Side-chain swaps in a nanobody against RelE

The target is the addiction module toxin RelE from Enterobacterales.

Target sequence: MGKSKRARLPFRSDYTKTFVKAWERYNKAGRRDMHETAAIMSMVLSGNPLPAHYNDHALTGNMQGFRELHIGGDYLLVYRLDDEKHLVVFTDLGTHAELFE

Starting nanobody, numbered sequentially along its chain: EVQLVESGGGVVQPGRSLRLSCAASGFSLSFYNMHWVRQAPGKGLEWIGNIHLIGITQYNPSLKSLVTISRDDSTNTLYLQMNSLRAEDTAIYYCARTKLGGYGSSADDYYFDSWGKGTLVTVSS

Structure prediction before any mutation:
Amino acid sequence: MGKSKRARLPFRSDYTKTFVKAWERYNKAGRRDMHETAAIMSMVLSGNPLPAHYNDHALTGNMQGFRELHIGGDYLLVYRLDDEKHLVVFTDLGTHAELFE
Amino acid sequence: EVQLVESGGGVVQPGRSLRLSCAASGFSLSFYNMHWVRQAPGKGLEWIGNIHLIGITQYNPSLKSLVTISRDDSTNTLYLQMNSLRAEDTAIYYCARTKLGGYGSSADDYYFDSWGKGTLVTVSS
Repeated sequence: MGKSKRARLPFRSDYTKTFVKAWERYNKAGRRDMHETAAIMSMVLSGNPLPAHYNDHALTGNMQGFRELHIGGDYLLVYRLDDEKHLVVFTDLGTHAELFE
Repeated sequence: EVQLVESGGGVVQPGRSLRLSCAASGFSLSFYNMHWVRQAPGKGLEWIGNIHLIGITQYNPSLKSLVTISRDDSTNTLYLQMNSLRAEDTAIYYCARTKLGGYGSSADDYYFDSWGKGTLVTVSS
């Protein structure tokens, strides 16, 4: 059936309410480079390999199906990748303490 | 009530540029992924691109470098800039909104919960 083209549309995106609140908090605070954060999110959505220093990796256990990467230091981006829907859901953003403690 | 109203269409010569507008009311553009799609005569819908609630843009690879999507949050208006227009760009152009969690079941589908009536662009000599 319908694989007439090699070029695929970019990954679709969705956001949890948790992510949106975290984004707005960091954006208003001005303490993080939100342009850099958006650029990294664009790389995730492109499907291209991320530079190794971001340490993008799958989470395990109760977080199976989620991925995280390190934007810098303890500042993390957490997302789901749904290959069947060609969809990335950005689920959380913040320091390790904010996300997991 | 949610409303999307496209404008800026018309007859334009090949090679020219055109900017379309989409005025939104009943919601803030900054909380949704917004899309431009078009439908040429006798054809299906073609996705042009989007702008995410956080400002990231994505484009159909076949139209990349010919189009730019932007928005003005202060006027709640979405824009589509089109350059180097060609006869095949003749279409009705729609802006559309994706509901949170409203993506379809296949990679090529978008589920739009709101869209406008469109604005016609005719590229003709």

All structures here are predicted, and every change in binding is a computational model's judgment of them, not a measurement.

What does Gly101Thr, in the nanobody's CDR3, do to the starting design?

Result: It ranks worse than the parent, meaning the best design so far. Threonine adds a branched side chain where glycine has none, but neither design has a reliable position on RelE, so contacts cannot explain the drop.

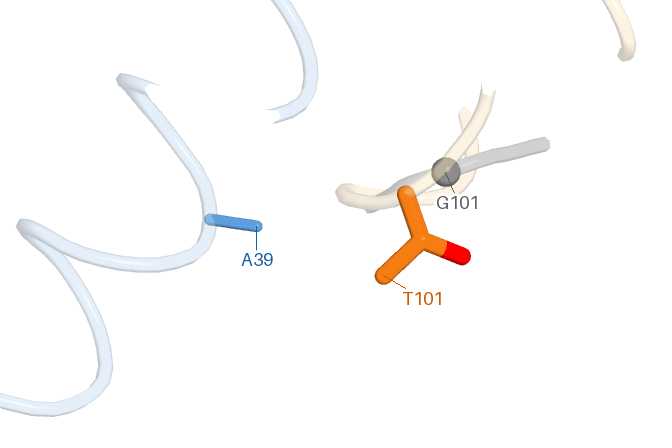
Gly101Thr near RelE Ala39, with the parent overlaid on the variant's pose, the old side chain in gray, the new in orange and target residues in blue. In every panel, a dashed line is a polar contact in that particular model; the discussion ignores those that don't recur across predictions.

How does Ile54Val in CDR2 fare together with Tyr103Phe in CDR3?

Result: The calculation disfavors the pair. One swap shortens a hydrophobic side chain and the other removes a hydroxyl. The binding geometry is uncertain before and after, and neither swap can be singled out.

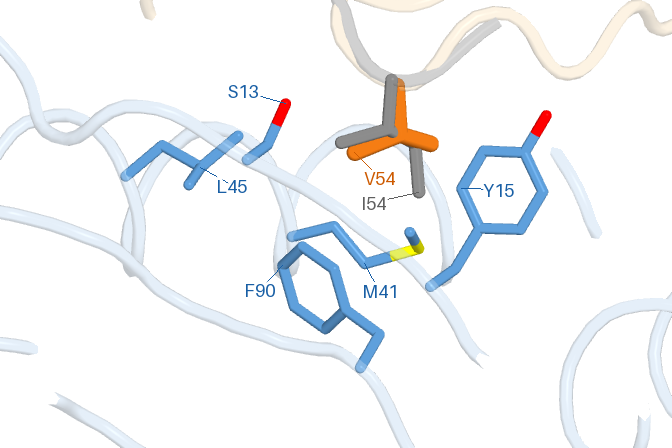
Ile54Val with RelE Ser13, Tyr15, Met41, Leu45 and Phe90, the parent overlaid on the variant's pose.

What if Tyr103Phe is paired with His52Phe in CDR2?

Result: This is predicted to be harmful. Both swaps keep an aromatic ring while removing its hydrogen-bonding groups. Whether those groups matter here is unclear, since the model cannot place either design with confidence.

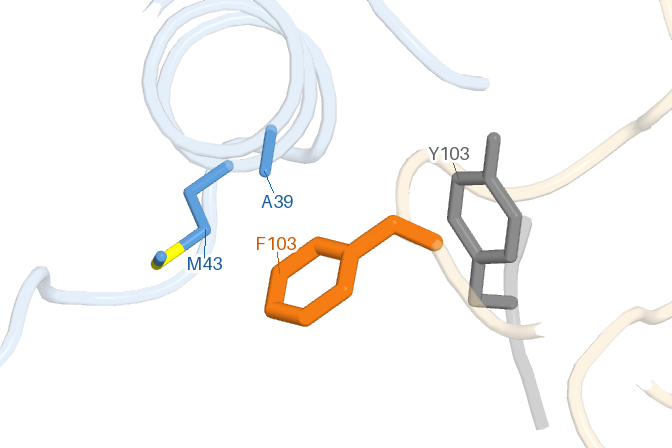
Tyr103Phe near RelE Ala39 and Met43, with the parent superimposed on the variant.

How does Tyr103Phe do alongside Ile54Leu?

Result: The variant ranks worse. Leucine has the size of isoleucine but branches farther from the backbone. No dependable complex emerges to show what either swap does.

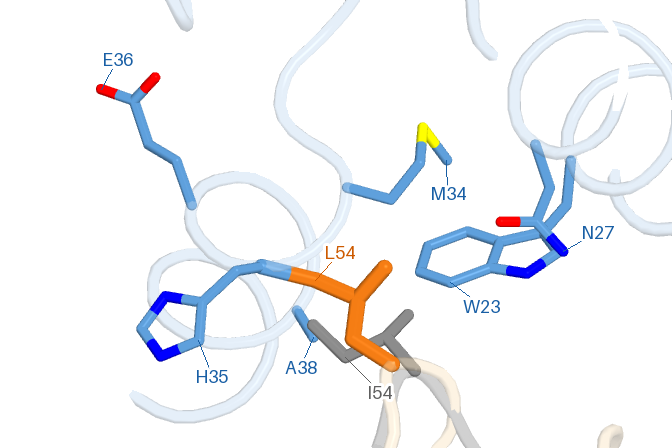
Ile54Leu with RelE Trp23, Asn27, Met34, His35, Glu36 and Ala38, the parent superimposed on the variant.

What is the effect of Gly101Val in CDR3?

Result: Valine is disfavored by the calculation. Like threonine, it may restrict a loop that glycine leaves flexible, though without a trustworthy binding mode this is only an inference from chemistry.

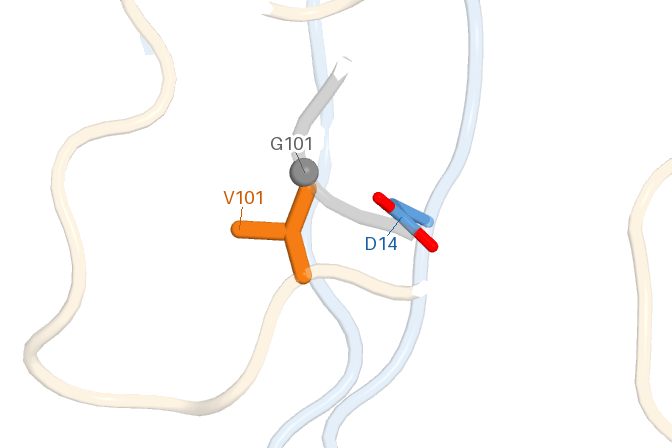
Gly101Val beside RelE Asp14.

What comes of Gly104Arg with Tyr110Phe, both in CDR3?

Result: The pair is predicted to be harmful. The loop gains a long, positively charged side chain and loses a hydroxyl. Its position against RelE stays uncertain, so no contact accounts for the outcome.

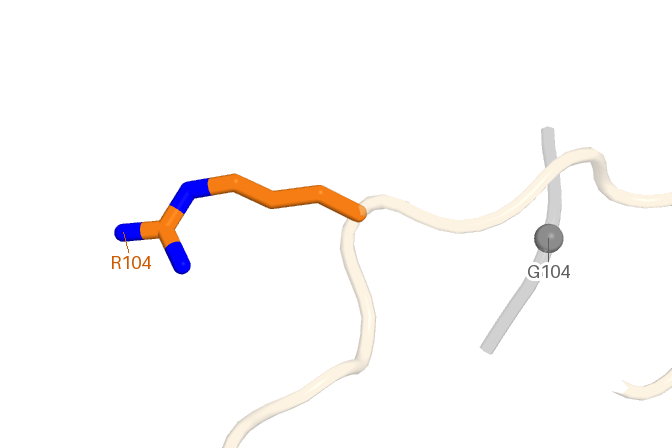
Gly104Arg with the parent overlaid on the variant and no RelE residue near enough to draw.

What happens when Gly101Leu is combined with Ile54Leu?

Result: The combination ranks worse, and the starting design remains the parent. Another side chain in place of Gly101 accompanies a drop, but the second swap and the unsettled placement leave the cause open.

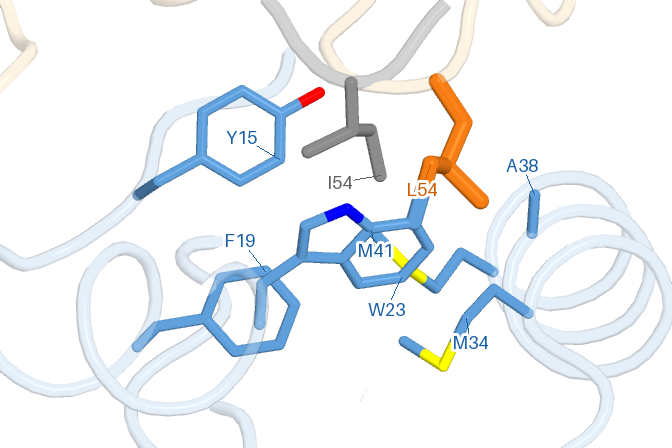
Ile54Leu among RelE Tyr15, Phe19, Trp23, Met34, Ala38 and Met41.

How does the nanobody respond to Thr98Gln and Gly104Tyr in CDR3?

Result: It ranks far better, and this variant becomes the parent. Where the starting design has no settled position, the model now gives a defined complex. Gln98 hydrogen-bonds to the backbone of RelE Ser13, and Tyr104 rests against RelE Val89, both strand residues. Glutamine plausibly reaches farther than threonine, while the tyrosine ring covers hydrophobic surface that glycine cannot. The swaps arrive together, so the gain belongs to the pair.

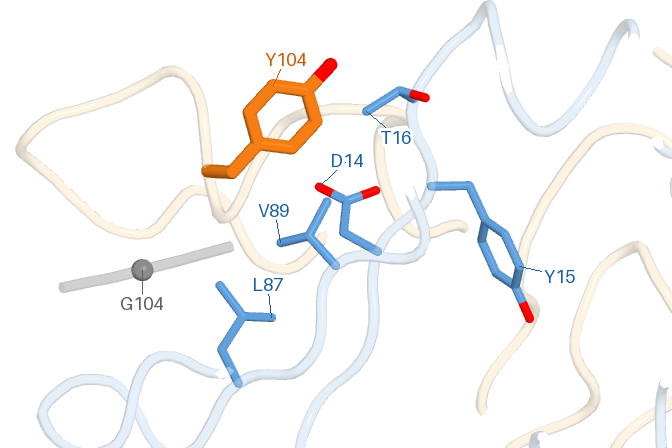
Gly104Tyr with RelE Asp14, Tyr15, Thr16, Leu87 and Val89, the earlier design overlaid on the variant.

What does Ile54Pro do in CDR2?

Result: Proline is disfavored. Ile54 lies against Trp23 and Met41 on RelE's helices. Pro54 keeps both and adds RelE Ala38, while the neighboring Leu53 also reaches Trp23. In CDR3, however, Tyr103 loses its packing against RelE Arg12, and Tyr104 leaves Val89. The cost may lie in those distant losses, since proline itself appears to fit.

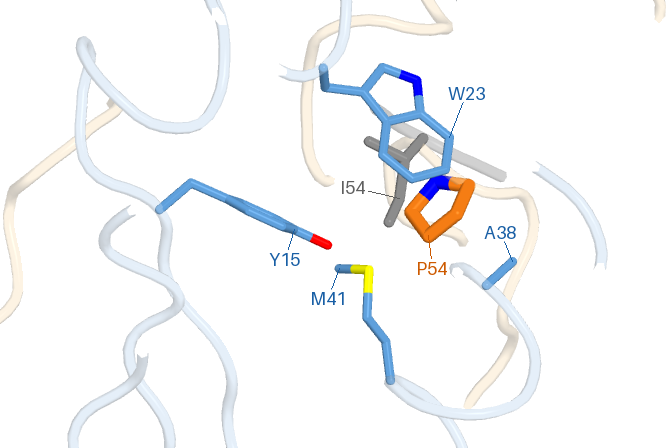
Ile54Pro with RelE Tyr15, Trp23, Ala38 and Met41.

What about Leu53Lys and Ile56Phe, both in CDR2?

Result: This variant ranks far worse. In the parent, Leu53 sits against RelE Tyr15 and Val20, and Ile56 against RelE Ala38, Met41 and Leu45. After the swaps, the model no longer finds a convincing complex. A charge on a hydrophobic patch or a bulky ring against the helix could each be responsible.

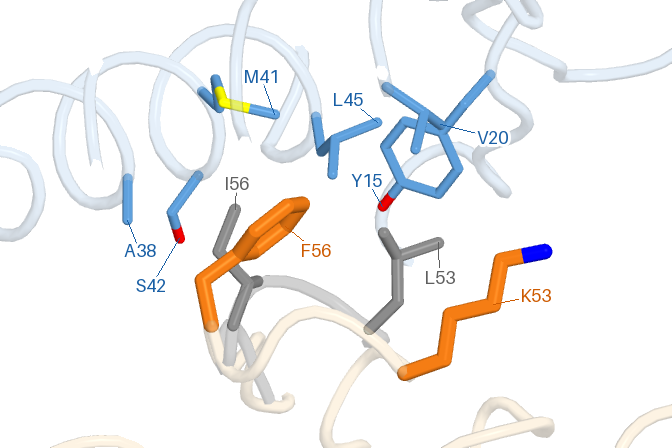
Leu53Lys and Ile56Phe with RelE Tyr15, Val20, Ala38, Met41, Ser42 and Leu45.

How does Gly101Pro fare in CDR3?

Result: It is predicted to be very harmful. The backbone of Gly101 hydrogen-bonds to RelE Asp14, and with proline the whole placement becomes unreliable. Proline lacks a backbone NH and tightly limits the chain's shape, so it probably disrupts this bond or the loop that presents it.

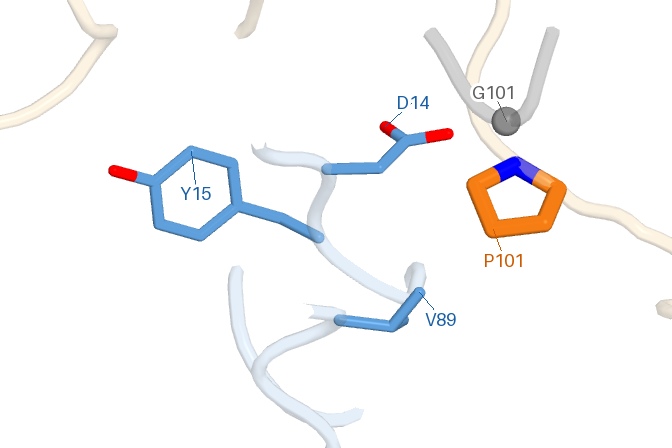
Gly101Pro with RelE Asp14, Tyr15 and Val89.

What follows from Phe31Ser in CDR1?

Result: The calculation favors serine, and the swap is carried forward. Phe31 only grazes RelE Glu24, and Ser31 has no consistent partner in this variant. The nanobody's Leu100 also loses its packing against RelE Tyr15, so the contacts do not explain the gain. A small polar group may simply suit the neighborhood of a glutamate better than a large hydrophobic ring.

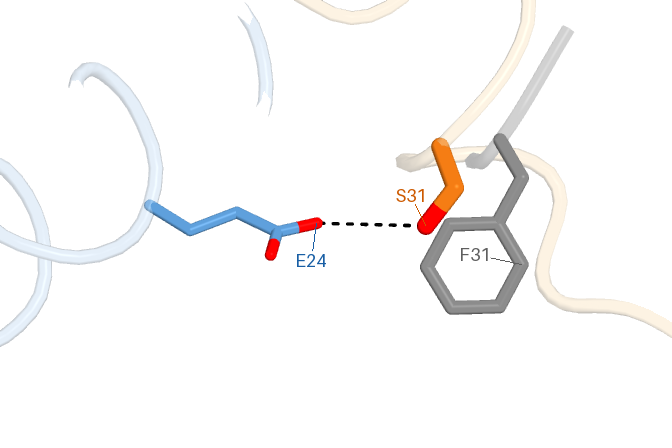
Phe31Ser beside RelE Glu24.

What if Leu53Val in CDR2 is joined by Tyr104Arg in CDR3?

Result: The pair is strongly disfavored. Val53 keeps leucine's partners, RelE Tyr15 and Val20. Tyr104 packs against RelE Arg80 and Val89 in this parent, whereas Arg104 merely brushes RelE Lys85. Elsewhere, the nanobody's Asn33 gains a hydrogen bond to RelE Ser13, and its Ile56 loses RelE Leu45. Trading a ring for a positive charge near basic target residues is a plausible cause, although the shorter valine may contribute.

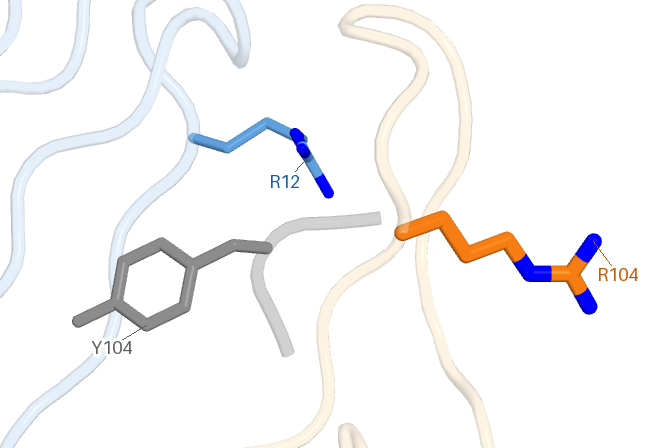
Tyr104Arg near RelE Arg12, with the parent overlaid on the variant.

How do His52Phe in CDR2 and Gly102Phe in CDR3 do together?

Result: They rank far worse. His52 hydrogen-bonds to RelE Ser13 and Tyr15 and leans on the Tyr15 ring, while the Gly102 backbone bonds to RelE Asp14. With both phenylalanines, the binding mode becomes uncertain. Phenylalanine cannot make histidine's side-chain hydrogen bonds, which makes position 52 a suspect, but this variant does not separate the two swaps.

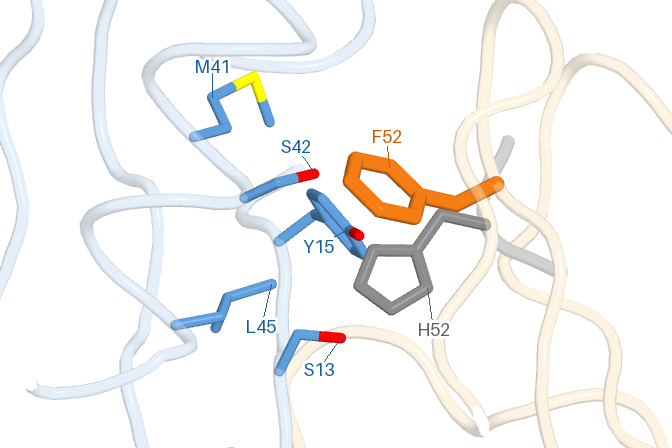
His52Phe with RelE Ser13, Tyr15, Met41, Ser42 and Leu45.

What is the effect of Tyr59Leu in CDR2 with Tyr111Gln in CDR3?

Result: The pair is predicted to be harmless, ranking about level, and the parent is retained. Tyrosine and leucine at 59 both just skim RelE Pro10. Gln111 gives up tyrosine's packing against RelE Arg12, and the nanobody's Tyr104 loses RelE Arg80. These contacts seem to contribute little, unless the two swaps offset each other.

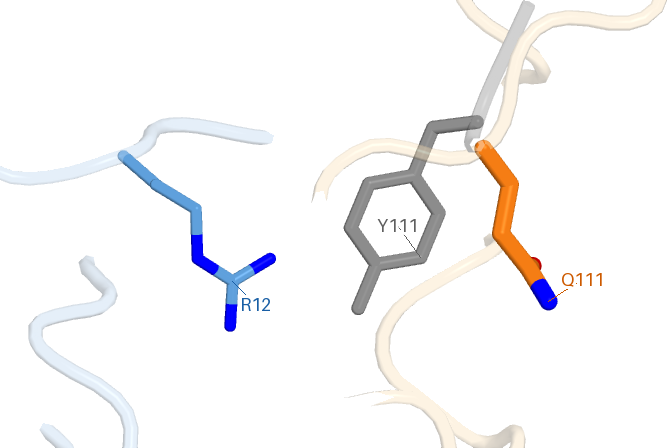
Tyr111Gln beside RelE Arg12.

What happens with His52Gln and Gly102Tyr?

Result: The pair is predicted to be helpful, and both swaps enter the parent. Gln52 keeps histidine's hydrogen bonds to RelE Ser13 and Tyr15, though not its ring packing, and Tyr102 keeps the backbone bond to RelE Asp14. Around them, the nanobody's Asn33 gains a bond to Ser13, while Leu53 meets RelE Trp23 and Leu100 regains Tyr15. Its Trp47 loses RelE Leu9 and Pro10, and Ile56 loses RelE Leu45.

Neither swap can take the credit alone. Still, an aromatic ring evidently fits at 102, which suggests that the double phenylalanine variant suffers mainly from losing the polar groups at 52.

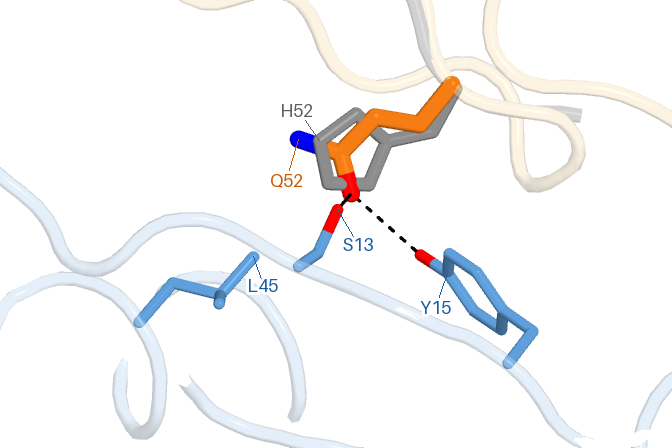
His52Gln with RelE Ser13, Tyr15 and Leu45.

What does Ile54Leu do on its own?

Result: It ranks far worse. Ile54 nestles among RelE Tyr15, Trp23, Ala38 and Met41. Leu54 keeps the last three but leaves Tyr15 and reaches RelE Met34 and Thr37. The nanobody also gains a hydrogen bond from Asn33 to Tyr15, and packing from Trp47 and Gln58 onto RelE Leu9 and Pro10, respectively. Added contacts need not mean a better fit. Leucine's different branching may seat it poorly, though the contacts alone do not explain so large a drop.

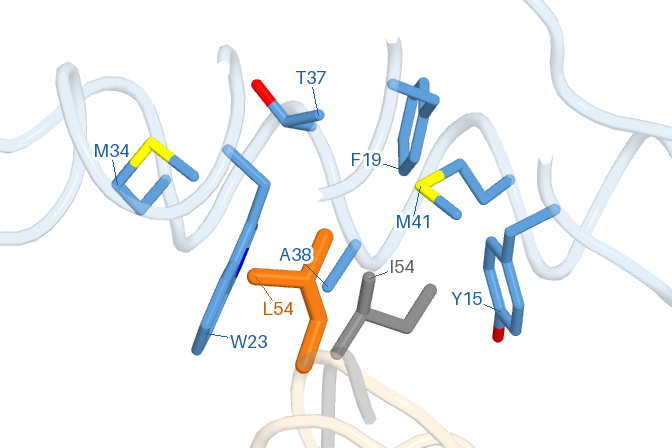
Ile54Leu with RelE Tyr15, Phe19, Trp23, Met34, Thr37, Ala38 and Met41.

How does Ile54Pro fare in this parent?

Result: It ranks about the same, so isoleucine stays. Pro54 retains RelE Tyr15, Trp23 and Met41 and loses Ala38. The nanobody's Ile56, Gln58 and Pro61 gain packing against RelE Leu45, Pro10 and Ala7, respectively. Unlike leucine, proline keeps Tyr15, and unlike the earlier proline variant, this one loses no CDR3 contacts. The effect of a swap appears to depend on the residues around it.

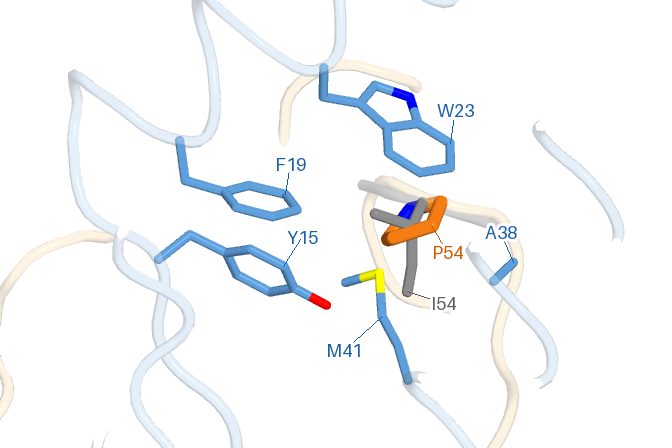
Ile54Pro with RelE Tyr15, Phe19, Trp23, Ala38 and Met41.

The best design overall carries Phe31Ser, His52Gln, Thr98Gln, Gly102Tyr and Gly104Tyr. It ranks far better than the start, and its interface is predicted with confidence.

Final sequence: EVQLVESGGGVVQPGRSLRLSCAASGFSLSSYNMHWVRQAPGKGLEWIGNIQLIGITQYNPSLKSLVTISRDDSTNTLYLQMNSLRAEDTAIYYCARQKLGYYYSSADDYYFDSWGKGTLVTVSS

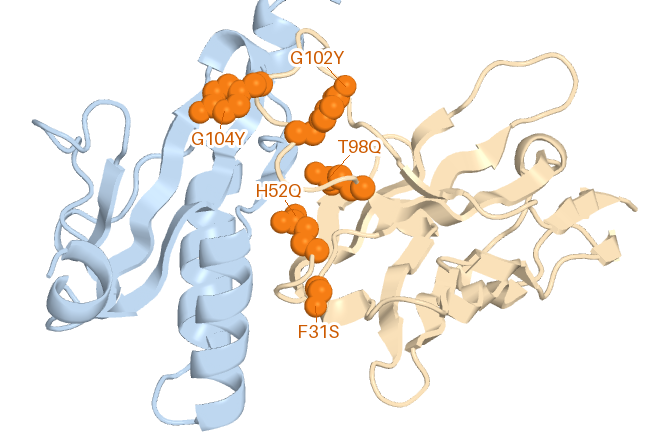
The whole final complex, with RelE in pale blue, the nanobody in pale orange and the side chains that differ from the start as orange spheres.

The predictions favor a binder that offers hydrogen bonds along the RelE strand from Arg12 to Tyr15. The nanobody's Asn33 and Gln52 bond to Ser13, Gln52 also to Tyr15, and Gln98 to the Ser13 backbone, so polar side chains suit these positions. The backbone of CDR3 residues Gly101, Tyr102 and Tyr103 engages RelE Asp14. RelE Arg12 receives a backbone bond from Asp108 and packing from Tyr110. Beyond the strand, the backbones of Tyr103 and Ser105 bond to RelE Lys85, Gln58 bonds to the backbone of RelE Phe11, and the small, polar Ser31 now bonds to RelE Glu24.

They also favor hydrophobic side chains of closely matched shape between that strand and the helices. Leu53 covers RelE Tyr15, Val20 and Trp23, and Ile54 fits among RelE Tyr15, Trp23, Ala38 and Met41, with Ile56 against Ser42 and Leu100 against Tyr15. A CDR3 tyrosine suits RelE Val89, a role that Tyr104 plays in earlier parents and Tyr103 plays in the final model.

The calculation argues against replacing Gly101 or putting leucine at 54, and accepts proline at 54 only in one background. From paired swaps, and so less certainly, it disfavors phenylalanine at 52 or 56 and positive charge at 53 or 104. Positions 59 and 111 appear more forgiving.